# Nanobody variants against a bacterial 2-on-2 hemoglobin

Target, a bacterial 2-on-2 hemoglobin: MPLGEAEVFDALGPGGFGPLVAAFYRRVRADDLLGPMYPPGEWAQAEWRLRAFLDQRFGGPMAYSERRGHPRLRMRHAPFAIGEPERDRWLALMAAAMEEVAVSDAVTEVVAPFFLMVAEGMRNR

Starting nanobody (numbered sequentially along the chain): QLQLVESGGGLVQAGGSMRLSCAASRNVRLDVMGWHRQAPGKQRELVAKIVMIFIEYADSVKGRFTISRDNTKNTVYLQMNSLKVEDTAVYYCAATDIDIGKDYWGQGTQVTVSS

All structures and effects on binding described here come from computation, and none has been measured.

## Lys49→Asn

Lys49→Asn, in CDR2 of the starting nanobody, is predicted to be strongly deleterious. The lysine forms salt bridges with target Glu84 and Asp88, although it also lies near the like charge of target Arg87. The mutant cannot be placed on the target with confidence, so its contacts are unknown. A short, uncharged amide presumably cannot replace a long cationic side chain that engages both carboxylates.

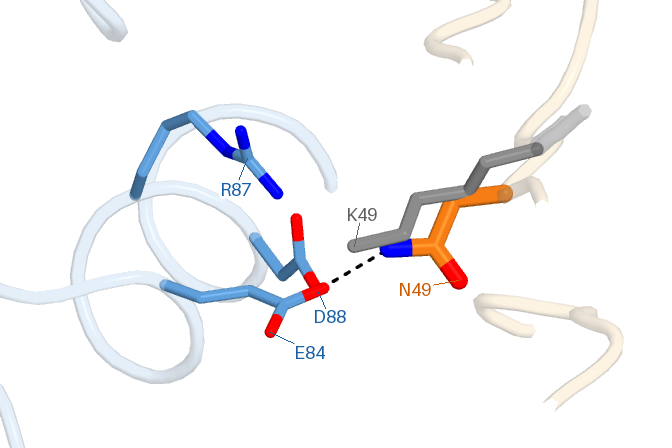
Lys49→Asn beside target Glu84, Arg87 and Asp88, with the old side chain in gray, the new one in orange and target residues in blue. Dashes in these pictures mark polar contacts in a single prediction; the description keeps to bonds found in a majority of the models.

## Val51→Phe

The CDR2 mutation Val51→Phe has a strongly deleterious predicted effect. In the current lead, still the starting design, the valine rests against Leu91 and Ala92 on a target helix. No reliable bound arrangement emerges for the mutant. Phenylalanine keeps the position hydrophobic, so the likely problem is a ring too large for the space against the helix.

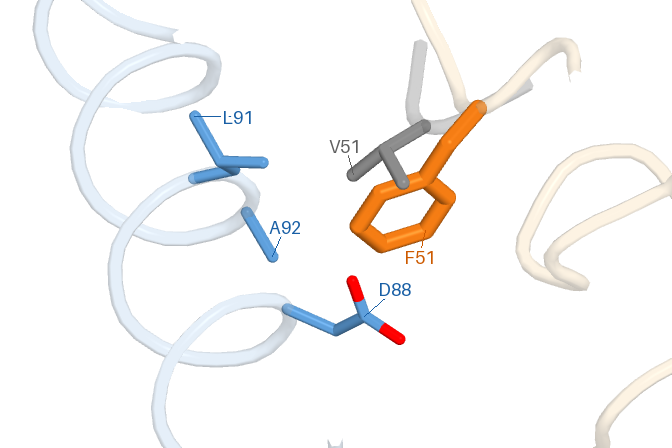
Val51→Phe with target Asp88, Leu91 and Ala92.

## Ile53→Met

Ile53→Met, also in CDR2, is predicted to be neutral. Isoleucine contacts target Met98, whereas the longer methionine also reaches target Ala95 and Thr108, and neighboring binder Met52 gains contact with target Glu99. The wider footprint brings no advantage, perhaps because ordering a flexible side chain offsets the added packing. Ile53 is retained.

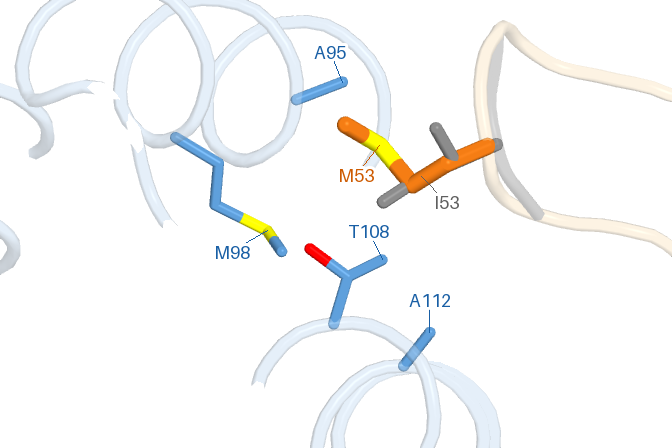
Ile53→Met with target Ala95, Met98, Thr108 and Ala112.

## Lys49→His

For Lys49→His, the prediction is strongly deleterious. The lysine's salt bridges to target Glu84 and Asp88 cannot be compared with any new contacts, because the mutant's binding mode is uncertain. Histidine is shorter than lysine and mostly uncharged at neutral pH. Taken with the asparagine result, this suggests that the acidic pair calls for positive charge and reach, and that polarity alone is insufficient.

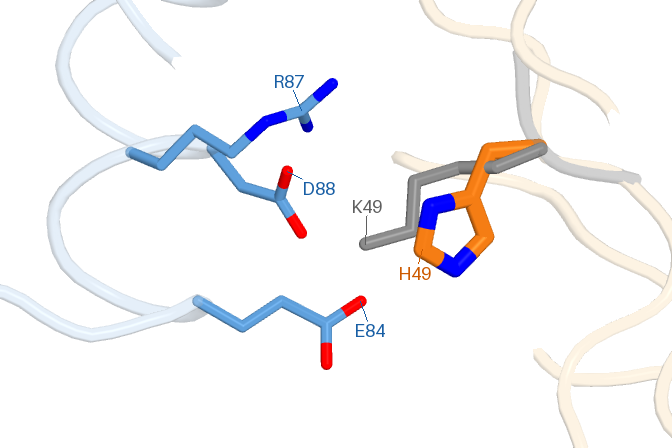
Lys49→His laid onto the earlier design's pose, with target Glu84, Arg87 and Asp88.

## Phe54→Ile

Relative to the current lead, Phe54→Ile in CDR2 is predicted to be highly deleterious. The phenyl ring covers a hydrophobic patch formed by target Leu91, Met94, Ala95, Ala112 and Phe115. The isoleucine mutant yields no trustworthy complex. Its smaller, branched side chain probably cannot span these helical residues as the broad aromatic ring does.

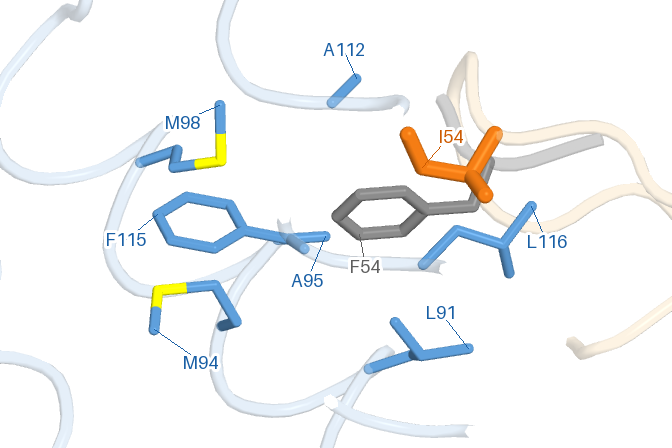
Phe54→Ile laid onto the earlier design's pose, with target Leu91, Met94, Ala95, Met98, Ala112, Phe115 and Leu116.

## Ile55→Leu

A neutral effect is predicted for Ile55→Leu in CDR2. Both isomers only graze target Leu116, so their different branching probably matters little. Binder Glu56 comes near the like charge of target Glu120 in the mutant, with no evident net cost. The starting design remains the current lead.

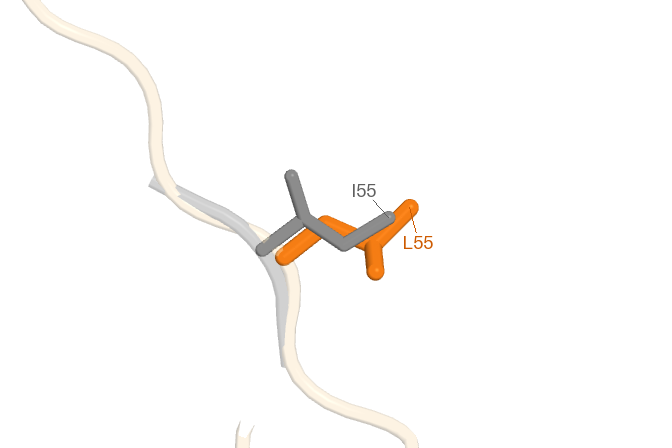
Ile55→Leu, with no target residue close enough to be drawn.

## Met52→Arg

Met52→Arg in CDR2 is predicted to be beneficial. Methionine lies against target Ala95. Arginine preserves this contact, extends to target Ala96 and forms a salt bridge with target Glu99, which already pairs with binder Arg29 of CDR1. The gain plausibly arises because the aliphatic stem still covers the helix while the guanidinium group meets a carboxylate. This mutant becomes the current lead.

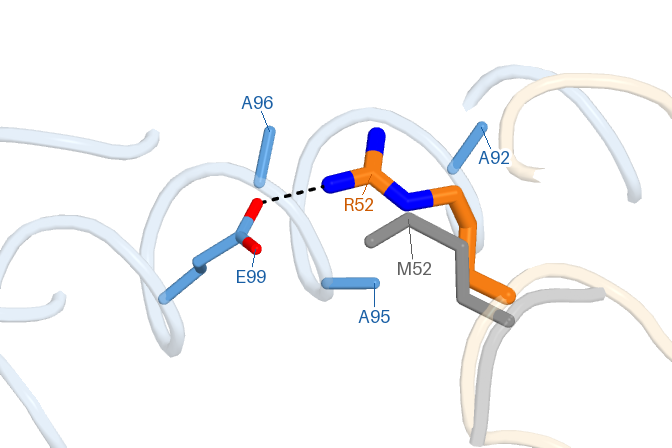
Met52→Arg with target Ala92, Ala95, Ala96 and Glu99.

## Gly101→Arg

Added to the Arg52 design, the CDR3 mutation Gly101→Arg has a beneficial predicted effect. Glycine makes no persistent contact with the target, whereas arginine reaches target Asp32 and forms a salt bridge. It also approaches the positive charge of target Arg89, but the new interaction appears to outweigh any repulsion. The current lead now carries Met52→Arg/Gly101→Arg.

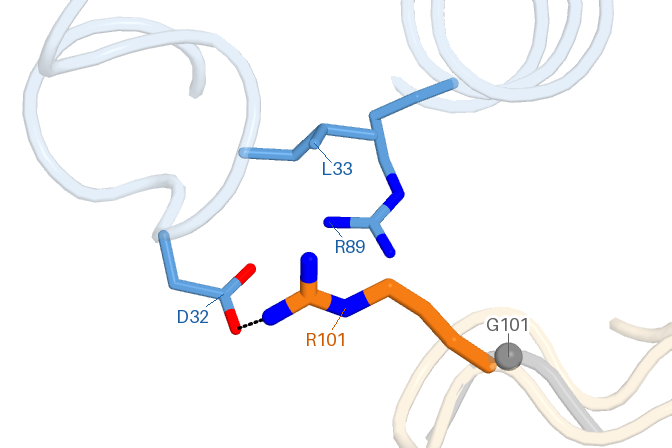
Gly101→Arg with target Asp32, Leu33 and Arg89.

## Val51→Ile

Val51→Ile is predicted to be neutral against the current lead. Isoleucine keeps the valine's contacts with target Leu91 and Ala92 and also touches target Asp88. The position seems to accommodate an extra methylene group, unlike a phenyl ring, without profiting from it. Val51 stays.

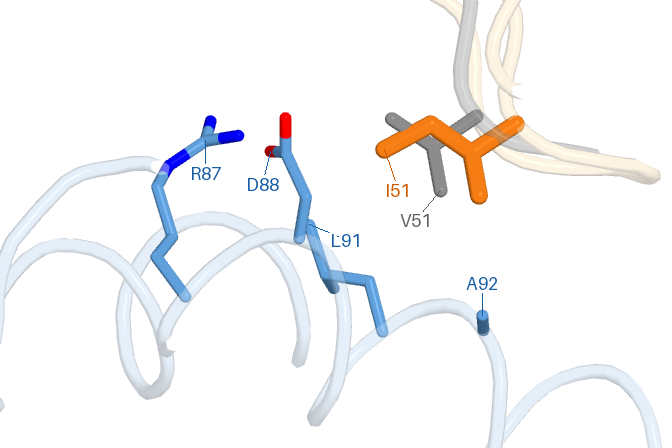
Val51→Ile with target Arg87, Asp88, Leu91 and Ala92.

## Arg52→Thr

The prediction for Arg52→Thr is deleterious. Threonine still contacts target Ala95 and adds target Ala92, but the salt bridge to target Glu99 is gone. Next to it, binder Val51 exchanges its contact with target Ala92 for one with Asp88. Local packing apparently does not compensate for the lost charge pair, and Arg52 is kept.

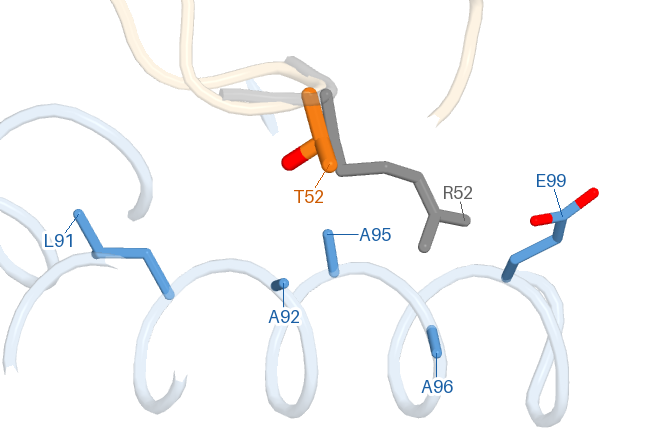
Arg52→Thr with target Leu91, Ala92, Ala95, Ala96 and Glu99.

## Arg52→Tyr

At the same position, Arg52→Tyr is predicted to be strongly deleterious. Tyrosine remains against target Ala95 and replaces the salt bridge to target Glu99 with a hydrogen bond, while binder Glu56 comes close to the acidic target Glu120. A neutral hydroxyl is probably a poor substitute for the guanidinium group. The rigid ring may also fit badly, although the contacts do not establish why the penalty exceeds that of threonine.

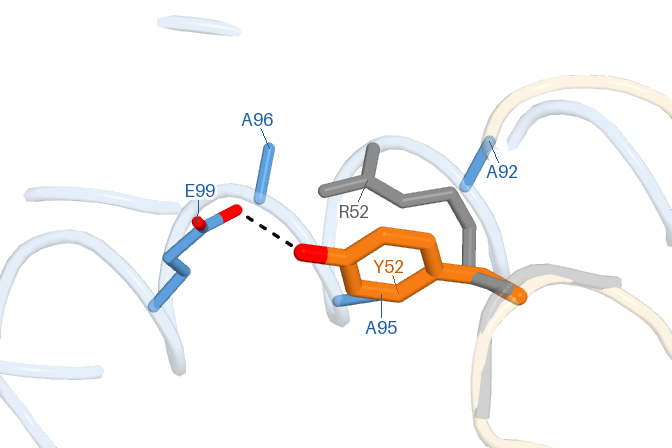
Arg52→Tyr with target Ala92, Ala95, Ala96 and Glu99.

## Val32→Tyr

In CDR1, Val32→Tyr has a strongly deleterious predicted effect. Valine sits against target Asp88, whereas tyrosine, despite its size, scarcely meets that residue. This small change in contact does not explain so large a penalty. One possibility is that the ring crowds the nanobody's own binding loops.

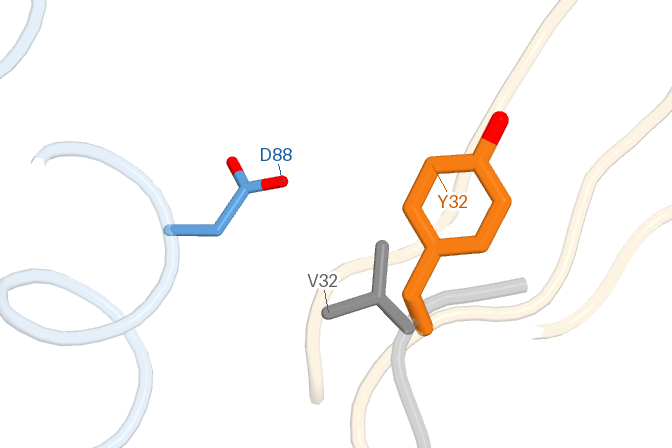
Val32→Tyr with target Asp88.

## Ile98→Thr

The CDR3 mutation Ile98→Thr is predicted to be deleterious. A backbone hydrogen bond to target Arg89 is present with either residue, so that contact does not account for the difference. Isoleucine leans on Arg89 in the starting complex, and the smaller, more polar threonine may cover this part of the helix less well. The current lead is unchanged.

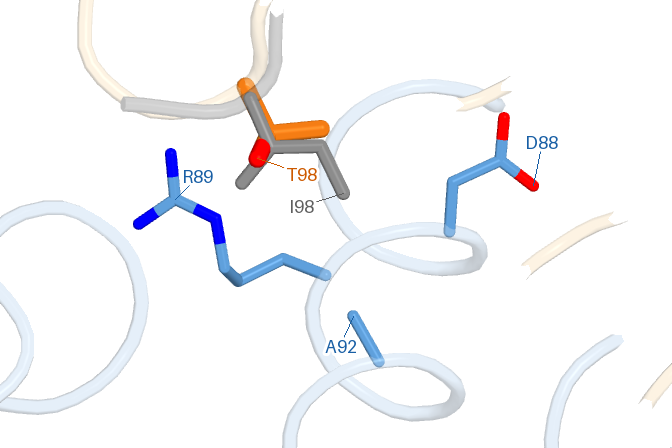
Ile98→Thr with target Asp88, Arg89 and Ala92.

## Arg101→Thr

A deleterious effect is predicted for Arg101→Thr. The mutation removes both the salt bridge to target Asp32 and the like-charge approach to target Arg89, leaving the position with no lasting target contact. Threonine and glycine both fall short of arginine, which suggests that reaching the target matters more here than avoiding Arg89.

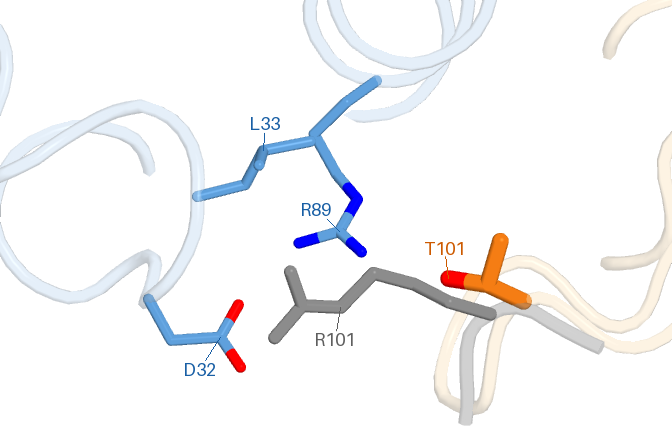
Arg101→Thr with target Asp32, Leu33 and Arg89.

## Val32→Glu

Val32→Glu is predicted to be deleterious. In place of the valine's contact with target Asp88, it puts a carboxylate near both Asp88 and Glu84, the target partners of binder Lys49. Elsewhere, binder Glu56 gains contact with target Leu116, binder Asp99 gains a backbone hydrogen bond to target Arg89, and binder Val51 loses contact with target Leu91. Repulsion from the acidic patch probably outweighs the additions.

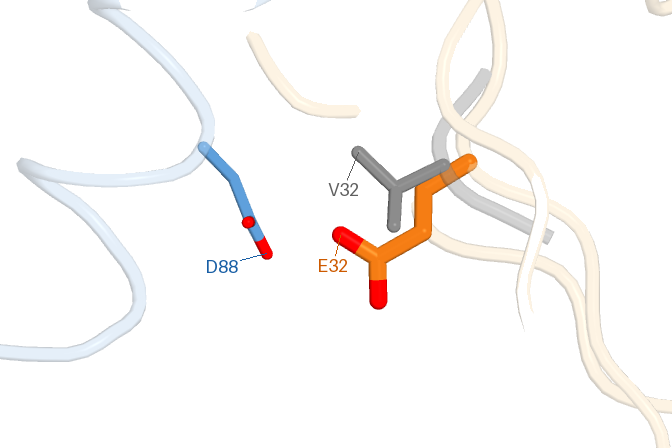
Val32→Glu with target Asp88.

## Val32→Ala

For Val32→Ala, the predicted effect is beneficial. Alanine only brushes target Asp88, against which valine rests, and the new contacts arise in CDR3. Binder Asp99 makes a backbone hydrogen bond to target Arg89, and binder Arg101 settles against target Leu33 and Pro85. Binder Val51, meanwhile, loses its contacts with target Leu91 and Ala92.

A small, uncharged side chain may let CDR3 seat more closely, an interpretation consistent with the penalties for bulky tyrosine and acidic glutamate. Ala32 joins the two arginines in the current lead.

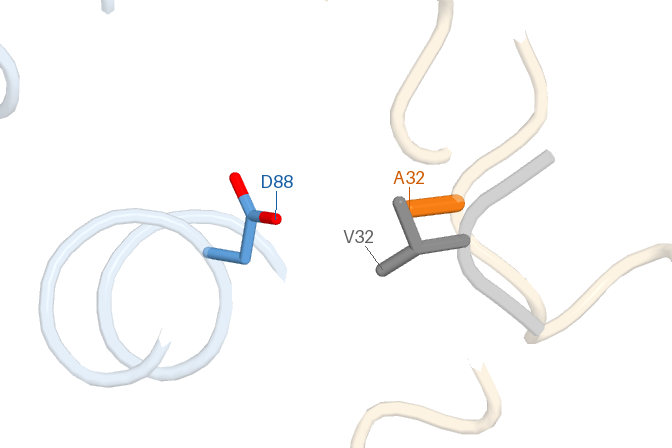
Val32→Ala with target Asp88.

## Arg52→Tyr, repeated

Introduced into the current lead, which now contains Ala32, Arg52→Tyr is predicted to be strongly deleterious. Arginine contacts target Ala95 and pairs with target Glu99. Tyrosine lies against target Ala92 and Ala95, this time without a hydrogen bond to Glu99. The penalty in both backgrounds supports the inference that this position depends on the charge pair.

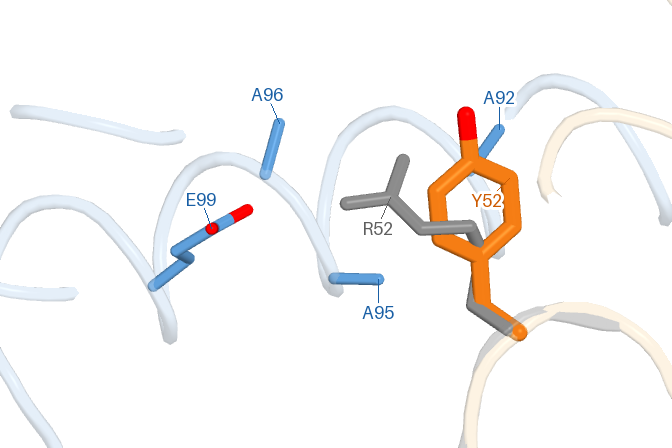
Arg52→Tyr beside target Ala92, Ala95, Ala96 and Glu99.

## Val32→Ala/Met52→Arg/Gly101→Arg

The best design in the series carries Val32→Ala/Met52→Arg/Gly101→Arg, a combination predicted to be strongly beneficial relative to the starting nanobody. Its interface is modelled with confidence.

Final sequence: QLQLVESGGGLVQAGGSMRLSCAASRNVRLDAMGWHRQAPGKQRELVAKIVRIFIEYADSVKGRFTISRDNTKNTVYLQMNSLKVEDTAVYYCAATDIDIRKDYWGQGTQVTVSS

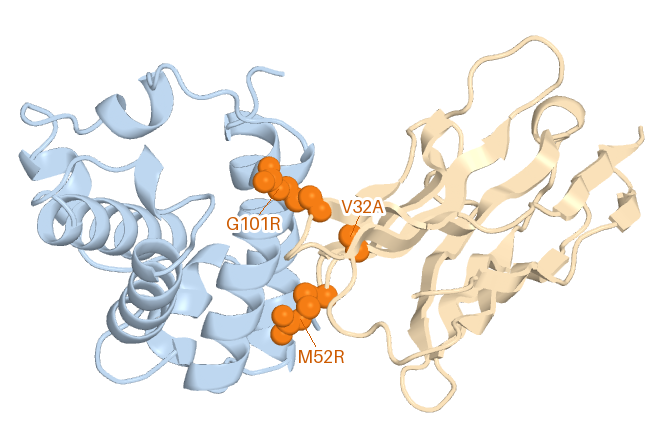
The whole final complex, with the target in pale blue, the nanobody in pale orange and the side chains of Val32→Ala/Met52→Arg/Gly101→Arg as orange spheres.

The predictions favor a binder that combines a hydrophobic anchor on the target's helices with complementary charges around it. The anchor is the aromatic ring of binder Phe54, which in the final complex contacts target Leu91, Met94, Ala95, Ala112, Phe115 and Leu116, with binder Ile53 alongside on target Met98. Long cationic side chains are preferred at binder position 49, facing target Glu84 and Asp88, and at position 52, facing target Glu99. Binder Arg29 and Glu56 also form salt bridges, to target Glu99 and Arg87 respectively, although no mutant tests their importance.

In CDR3, isoleucine is favored over threonine at position 98, where it lies on target Asp88 and Arg89, and both it and binder Asp99 make backbone hydrogen bonds to Arg89. Position 101 favors arginine. In the final complex it contacts target Leu33 and Pro85, while its earlier salt bridge to target Asp32 is no longer evident, so its length may matter as much as its charge. Binder position 32 does best with a small, uncharged residue, and position 51 accepts valine or isoleucine.

The predictions argue against aromatic bulk at binder positions 32, 51 and 52, an acidic residue facing target Glu84 and Asp88, uncharged replacements for binder Lys49, Arg52 or Arg101, and a smaller aliphatic side chain in place of binder Phe54.